# Tuning a nanobody against MutS

The target is DNA mismatch repair protein MutS from a Marinimicrobia bacterium, possibly just one domain of it.

Target sequence: MEEPVELPIDGILDLHSFNPREIKSLISDYIEECVGRNITRIRIIHGKGTGILRRKVHAILRKNRFVESFRVAYDDSSATGATIVNLVNREGDR

Starting nanobody: QVQLVESGGGLVQPGGSLRLSCAASGFDSGYIYMGWYRQAPGKQRELVARFYPFRWVLYADSVKGRFTISGDNAKNTVYLQMNSLKPEDTAVYYCNARVIPSDDDDPGDDYWGQGTQVTVSS

Co-folded model of the target and the binder:
Amino acid sequence: MEEPVELPIDGILDLHSFNPREIKSLISDYIEECVGRNITRIRIIHGKGTGILRRKVHAILRKNRFVESFRVAYDDSSATGATIVNLVNREGDR
Amino acid sequence: QVQLVESGGGLVQPGGSLRLSCAASGFDSGYIYMGWYRQAPGKQRELVARFYPFRWVLYADSVKGRFTISGDNAKNTVYLQMNSLKPEDTAVYYCNARVIPSDDDDPGDDYWGQGTQVTVSS
């Protein structure tokens, strides 16, 4: 049995290694754990590709009640391979 | 028809250990991804630990380092080794399976077991 690898909950979620059919549940679970830890800004790495995965990610984020806003990341390049997500602050009780 | 059967719950003293297991049956085809959730009286159900494809595991912060999920989706059986148990771990523990059809962009069905009670009390 191959040893499972723990997914770090540090505000960076790299989707390249995940089955695309799991990304809705994965993103939802990850966001809930982040909110519970008062991590309010995360980066979701989906890649540039054809944009199909990015659009799926954005659709998921629009429906998630813990998401305040999101935008494509442009922080140190014109890269469109990631989305920055701002989450509600659990300690602020919003 | 999908069925999930949990076992292994019980009463244990603080610091003790329990091992939960869950067997899934009744699947036609498709991928299943299994995990454990728990619900204490008067609280909402929360994630404990679950598998994702390619060997990734997500643990709730409250159980990290104390609980270990094992098994895989191909075996249709999942286990939860619970060590260093605390009174706050007292809850009904539920097995969950997510079945995702290969050609559907809608979310698949979630299936839940009946739950097994874990009580940690001195």

The site combines an extended stretch of the target (Glu2 to Ile9), a loop (Ser17 to Asn19) and a helical face (Arg21 to Arg37). The nanobody's CDR2 pairs backbone to backbone with the extended stretch and sets aromatic side chains against target Phe18, while CDR1 and CDR3 meet the helix.

Structures and outcomes here are computed rather than measured, with each binding change reflecting how a prediction model rates that variant's interface. Numbering runs sequentially along each chain, without an antibody scheme, and residues belong to the nanobody unless marked as the target's. Each round mutates the working design, the best so far.

## 1. Ile100Leu

What happens when Ile100 in CDR3 becomes leucine?

Predicted binding hardly changes, and the starting design stays. Both isomers rest against target Arg21 and Glu22, so they appear interchangeable here. Elsewhere, Arg55 loses its salt bridge to target Glu2.

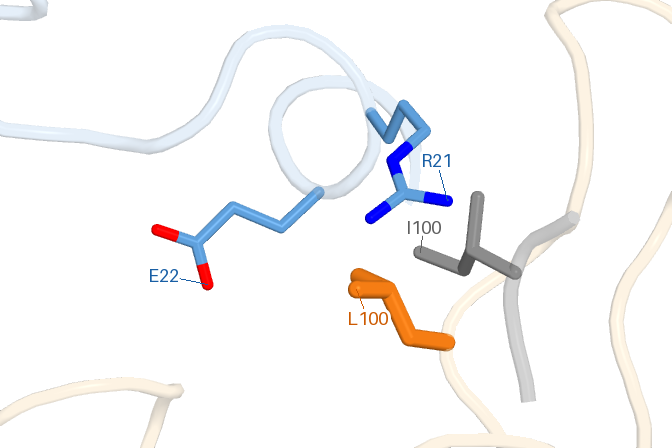
Ile100Leu beside target Arg21 and Glu22, with the old side chain gray, the new one orange and target residues blue. The close-ups each come from a single predicted structure, whose polar contacts are dashed; some don't hold up in repeat predictions, and the text doesn't count them.

## 2. Tyr31Trp

How does a larger ring fare at CDR1 position 31?

It is predicted to weaken binding and is dropped. Tyr31 has no consistent target contact in this design, and the variant cannot be placed reliably, so contacts do not explain the loss.

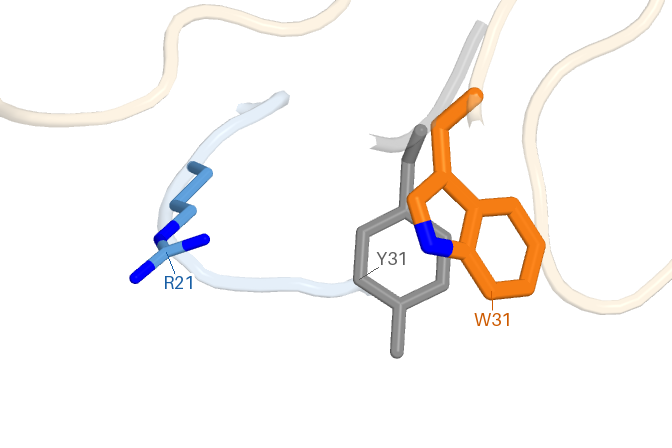
Tyr31Trp near target Arg21.

## 3. Arg50His, Tyr52Met, Trp56Tyr

What do these CDR2 mutations do together?

They are predicted to weaken binding greatly and are discarded. Originally, Arg50 grazes target Asp29, Tyr52 hydrogen-bonds to that aspartate and touches target Phe18 and Leu26, and Trp56 spans the extended stretch and loop. Lost aromatic packing is a plausible cause, but the variant has no dependable model.

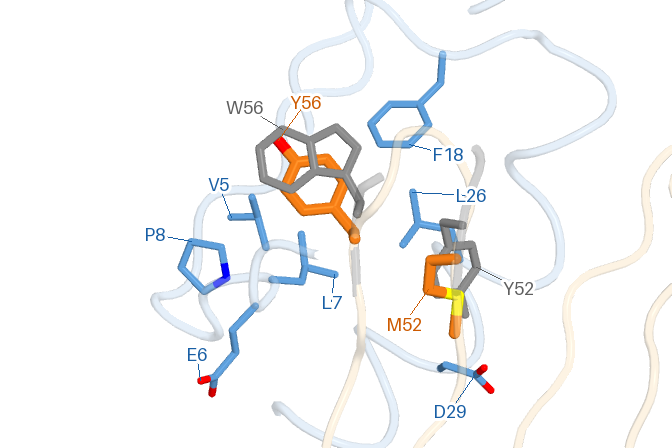
Trp56Tyr and Tyr52Met with target Val5 to Pro8, Phe18, Leu26 and Asp29.

## 4. Phe51Met, Trp56Val

What if two CDR2 aromatics become aliphatic?

Predicted binding weakens, so neither mutation is kept. Phe51 normally lies against target Pro4, and valine probably cannot match Trp56's reach from target Val5 to Phe18. With the new complex uncertain, neither can be singled out.

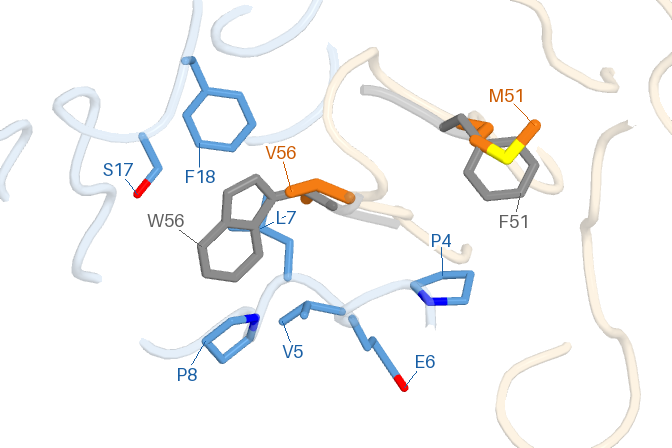
Trp56Val and Phe51Met with target Pro4 to Pro8, Ser17 and Phe18.

## 5. Tyr33Ile, Pro53Gln, Val57Ala

How does this combination across CDR1 and CDR2 fare?

It is predicted to strengthen binding and becomes the working design. Ile33 keeps tyrosine's contact with target Glu22. Where proline only packed, Gln53 hydrogen-bonds to target Asn19 and makes a backbone hydrogen bond with target Glu22. Ala57 gives up packing on target Pro4 but preserves the backbone pairing.

Nearby, Arg50 gains a salt bridge to target Asp29, and Tyr52 engages target Ser25. The added polar contacts may explain the gain, though no mutation is tested alone.

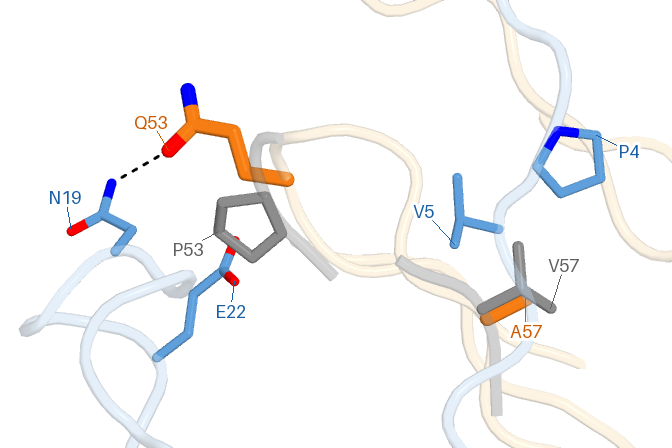
Val57Ala and Pro53Gln with target Pro4, Val5, Asn19 and Glu22.

## 6. Ala57Val, Asp104Glu, Pro107Met

What follows from restoring Val57 alongside two CDR3 mutations?

The set is predicted to weaken binding and is rejected. Val57 touches target Pro4 again, and Met107 settles against target Lys24 and Ser25. However, position 104 trades a salt bridge with target Lys56 for packing on target Arg21, a loss that may outweigh the additions.

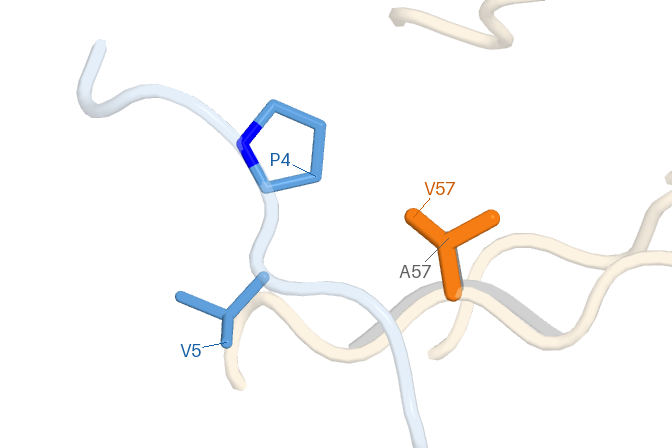
Ala57Val beside target Pro4 and Val5.

## 7. Tyr31Lys, Arg98Gln

What if CDR1 gains a positive charge while CDR3 loses one?

Binding is predicted to weaken, and the working design stands. Tyr31 now leans on target Arg21, whereas lysine finds no lasting partner, perhaps because like charges repel. Gln98 retains arginine's hydrogen bond to target Ser25, but its lost charge could also matter.

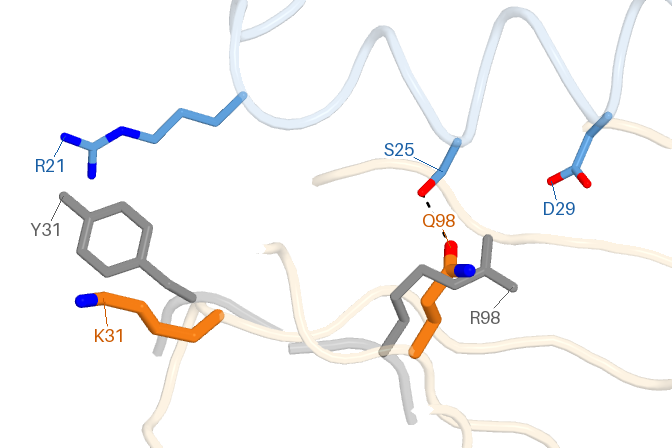
Tyr31Lys and Arg98Gln with target Arg21, Ser25 and Asp29.

## 8. Trp56Arg

How does arginine compare with tryptophan at CDR2 position 56?

Predicted binding is about level, and Trp56 stays. Arginine gives up packing along target Val5 to Leu7, but still touches target Phe18 and hydrogen-bonds to target Ser17. That polar contact may compensate for the lost surface.

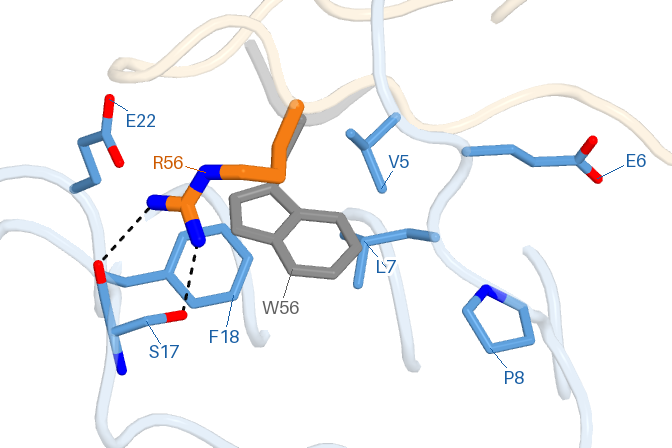
Trp56Arg with target Val5 to Pro8, Ser17, Phe18 and Glu22.

## 9. Tyr52Asn

What does a short amide do at CDR2 position 52?

It is predicted to weaken binding sharply and is not kept. Tyr52 lies along target Glu22, Ser25 and Leu26, hydrogen-bonding to the helix backbone and target Asp29. The variant yields no trustworthy arrangement, but asparagine is probably too short to do both jobs.

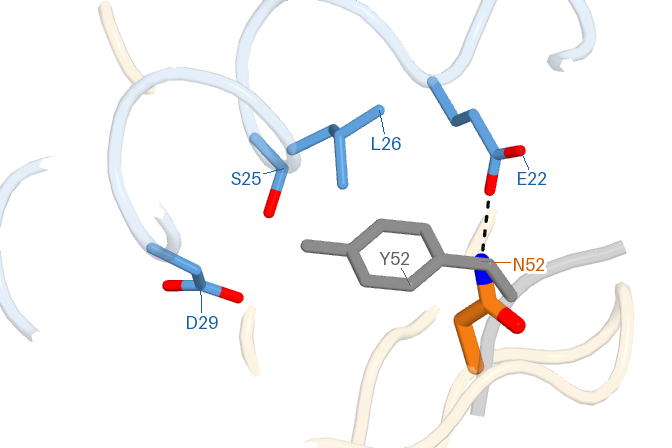
Tyr52Asn with target Glu22, Ser25, Leu26 and Asp29.

## 10. Tyr52Ser, Ser102Asp

What about serine there, paired with an aspartate in CDR3?

The pair is predicted to weaken binding and is set aside. Ser52 hydrogen-bonds to target Glu22 but loses tyrosine's other helix contacts. Asp102 forms a salt bridge with target Arg21, which Ser102 only brushed, possibly cushioning the loss.

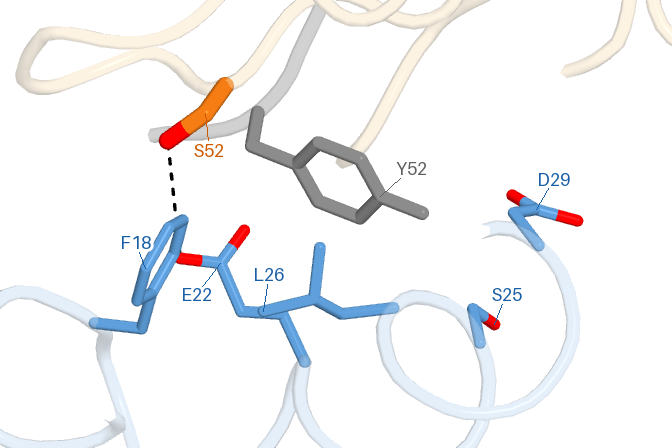
Tyr52Ser with target Phe18, Glu22, Ser25, Leu26 and Asp29.

## 11. Tyr52Arg

How does a long, positive side chain fare at position 52?

Modelled binding weakens, so tyrosine remains. Arg52 forms salt bridges with target Glu22 and Asp29 and still touches target Ser25 and Leu26, while Asp104 loses its bridge to target Lys56. Complementary charge apparently cannot replace the fit of a rigid ring.

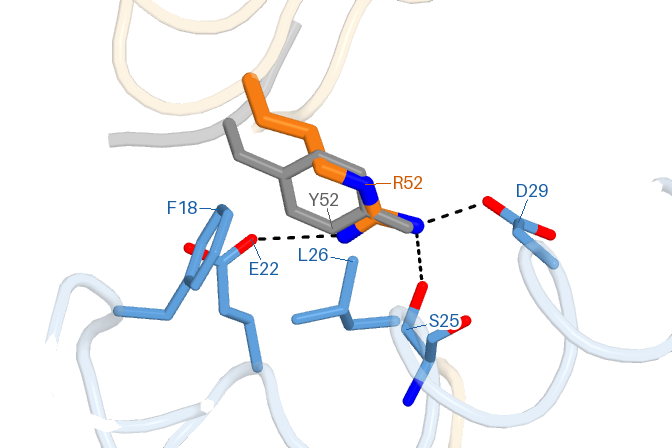
Tyr52Arg with target Phe18, Glu22, Ser25, Leu26 and Asp29.

## 12. Arg55Ile, Trp56Tyr, Leu58Trp

What comes of these mutations along the CDR2 strand?

They are predicted to weaken binding severely, and none is retained. Ile55 keeps its backbone bond but loses target Glu2, and Tyr56 loses target Glu6 and Ser17. Trp58 leaves target Leu7 and reaches target Leu26 and Tyr30, while Tyr52 parts from target Ser25. The bulk at 58 may disturb its neighbors, though the effects cannot be separated.

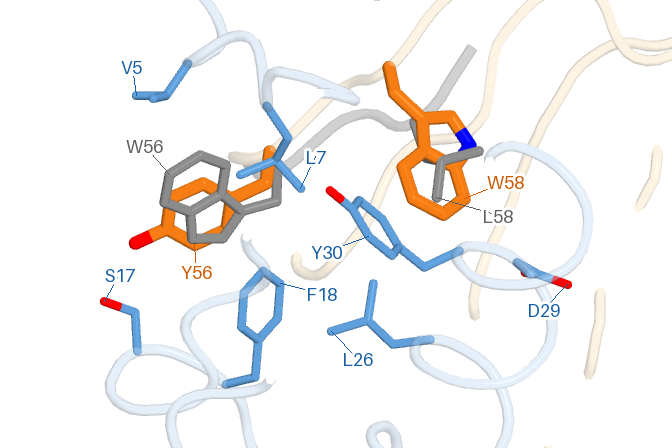
Leu58Trp and Trp56Tyr with target residues including Leu7, Phe18, Leu26 and Tyr30.

## 13. Phe54Gly

What happens when CDR2 position 54 has no side chain?

The mutation is predicted to strengthen binding and joins the working design. Phe54 only skims target Ser17, Phe18 and Asn19, and without it Trp56 gains a hydrogen bond to target Ser17. Glycine may let the turn relax while sacrificing little packing.

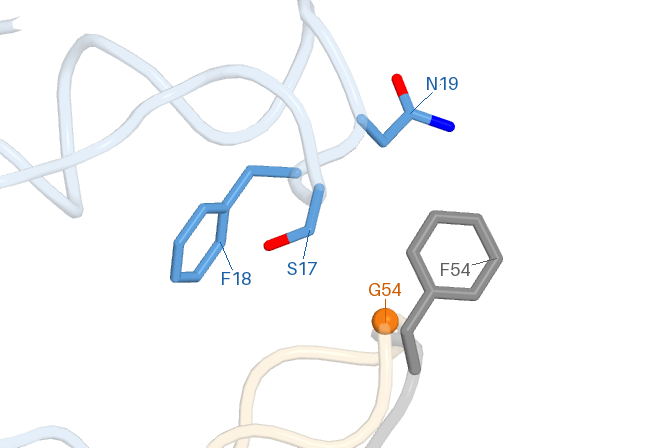
Phe54Gly beside target Ser17, Phe18 and Asn19.

## 14. Tyr31Asp

What does a negative charge do at position 31?

Predicted binding is essentially unchanged, so the working design keeps tyrosine. By now Tyr31 packs around target Arg21 and hydrogen-bonds to target Asn19 and Glu22. Aspartate substitutes a salt bridge to that arginine, and Gln53 picks up a bond to target Asn19, apparently an even trade.

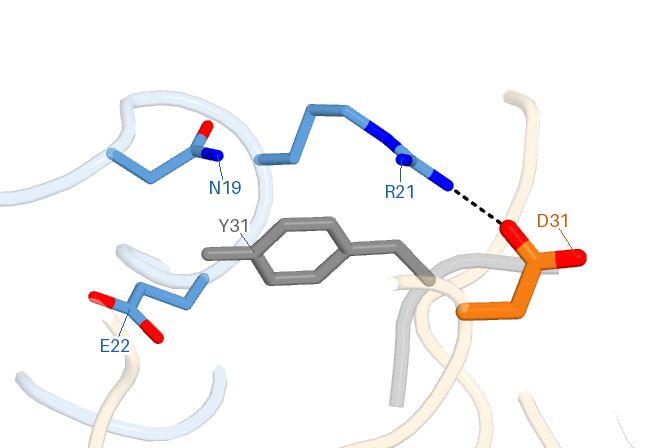
Tyr31Asp beside target Asn19, Arg21 and Glu22.

## 15. Tyr52Leu, Trp56Ile, Pro101Asn

How do branched CDR2 side chains fare with an asparagine in CDR3?

Predicted binding falls steeply, and all are dropped. Leu52 loses target Leu26 and the hydrogen bond to target Asp29, while Ile56 retains only target Phe18. Asn101 lacks proline's backbone bond to target Arg21. Each loss could contribute.

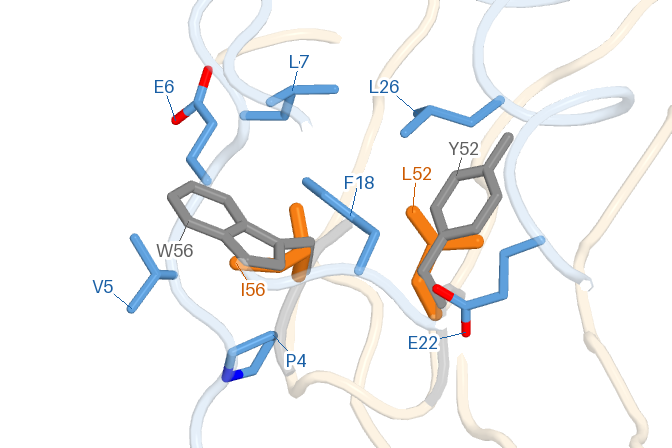
Trp56Ile and Tyr52Leu with target Pro4 to Leu7, Phe18, Glu22 and Leu26.

## 16. Tyr31Asp, Ile100Leu

What happens when the mutations from rounds 1 and 14 meet?

Together they are predicted to strengthen binding, and both are carried forward. Asp31 again exchanges tyrosine's contacts for a salt bridge with target Arg21. Leu100 keeps isoleucine's backbone bond to that residue and adds packing on target Arg21 and Glu22. Leucine may cover surface that tyrosine vacates. Each was neutral alone, though Ile100Leu was tested on the starting design, so their interdependence is uncertain.

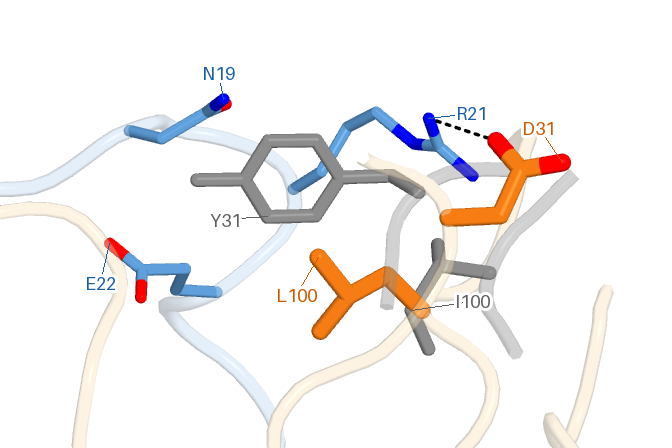
Tyr31Asp and Ile100Leu with target Asn19, Arg21 and Glu22.

## 17. Phe51Trp, Leu100His

What if position 51 gets a larger ring and position 100 a polar one?

This is predicted to weaken binding and is not adopted. Trp51 still meets target Pro4, and His100 still meets target Arg21 and Glu22. Leu58 loses target Leu7 and Pro101 its bond to target Arg21, but other contacts appear, leaving no clear explanation.

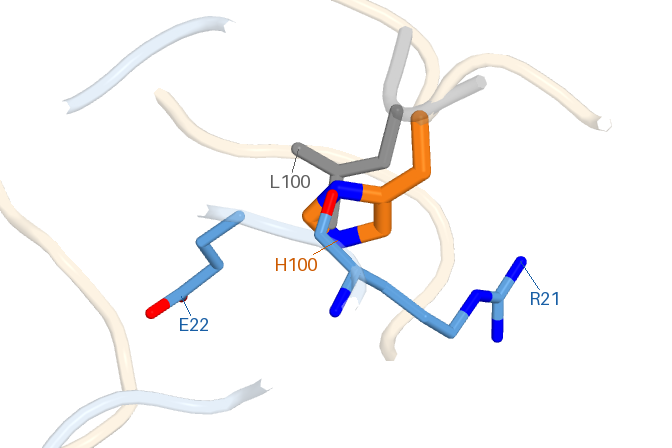
Leu100His beside target Arg21 and Glu22.

## 18. Gln53Pro, Pro101Ala

What if proline returns to CDR2 and leaves position 101?

Binding is expected to weaken, so the working design holds. Pro53 loses glutamine's hydrogen bonds to target Asn19 and Glu22, and Ala101 scarcely reaches target Arg21. Proline cannot donate hydrogen bonds, which fits round 5, although neither round isolates position 53.

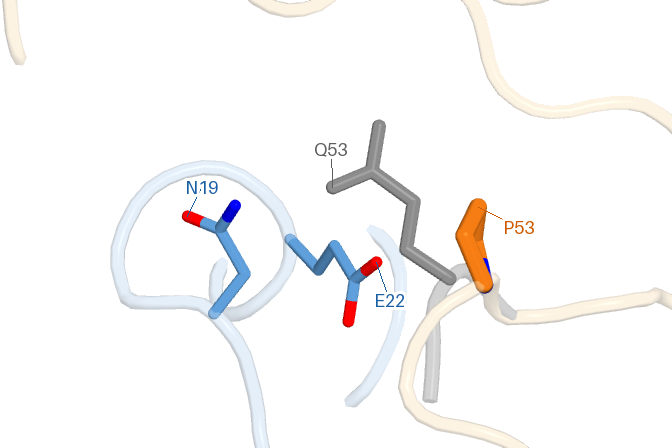
Gln53Pro beside target Asn19 and Glu22.

## 19. Tyr52Asp

How does aspartate fare at position 52?

It is predicted to weaken binding drastically and is discarded. No reliable complex emerges. Aspartate presumably forfeits the ring's packing on target Phe18 and Leu26 while bringing negative charge near target Glu22 and Asp29.

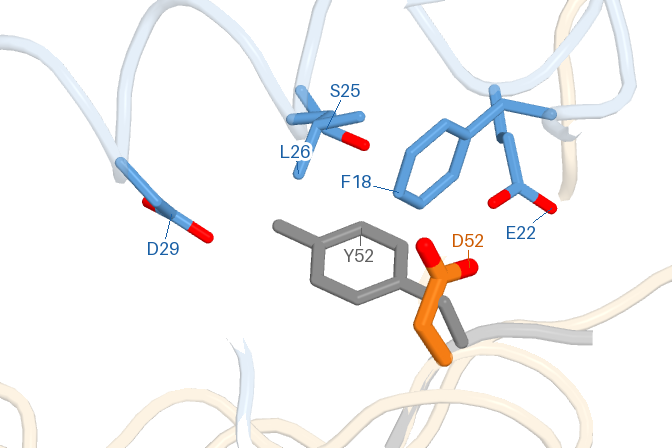
Tyr52Asp with target Phe18, Glu22, Ser25, Leu26 and Asp29.

## The resulting design

The best design comes from round 16 and is predicted to bind far better than the start. It carries Tyr31Asp, Tyr33Ile, Pro53Gln, Phe54Gly, Val57Ala and Ile100Leu.

Final sequence: QVQLVESGGGLVQPGGSLRLSCAASGFDSGDIIMGWYRQAPGKQRELVARFYQGRWALYADSVKGRFTISGDNAKNTVYLQMNSLKPEDTAVYYCNARVLPSDDDDPGDDYWGQGTQVTVSS

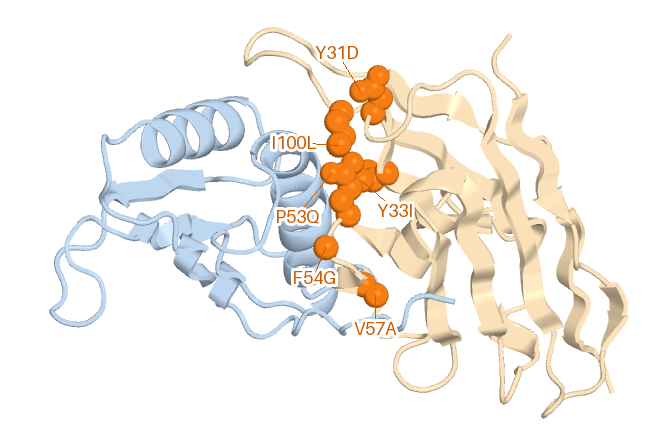
The final complex, with the target pale blue, the nanobody pale orange and side chains that differ from the start as orange spheres.

## What this target wants

The predictions favor an interface built on CDR2. Their clearest preference is Tyr52, whose ring meets target Phe18, Glu22 and Leu26 while it hydrogen-bonds to target Asp29. Positions 55 and 57 pair through their backbones with the extended stretch, so alanine suffices at 57. Position 56 suits a long side chain that reaches target Ser17 and Phe18, either tryptophan or arginine. Glycine is favored at 54 and, less certainly, glutamine at 53.

Around this core, the models favor Asp31 together with Leu100 at target Arg21. Salt bridges also link Arg50 and Arg98 to target Asp29, Arg55 to target Glu2, Lys64 to target Glu6, Asp61 to target Arg37 and Asp104 to target Lys56, though none of these is tested alone.

The predictions argue against replacing Tyr52, especially with asparagine or aspartate, and against tryptophan at 31. Tryptophan at 51 or 58 and valine, isoleucine or tyrosine at 56 also look unfavorable, but that evidence comes only from combined mutations.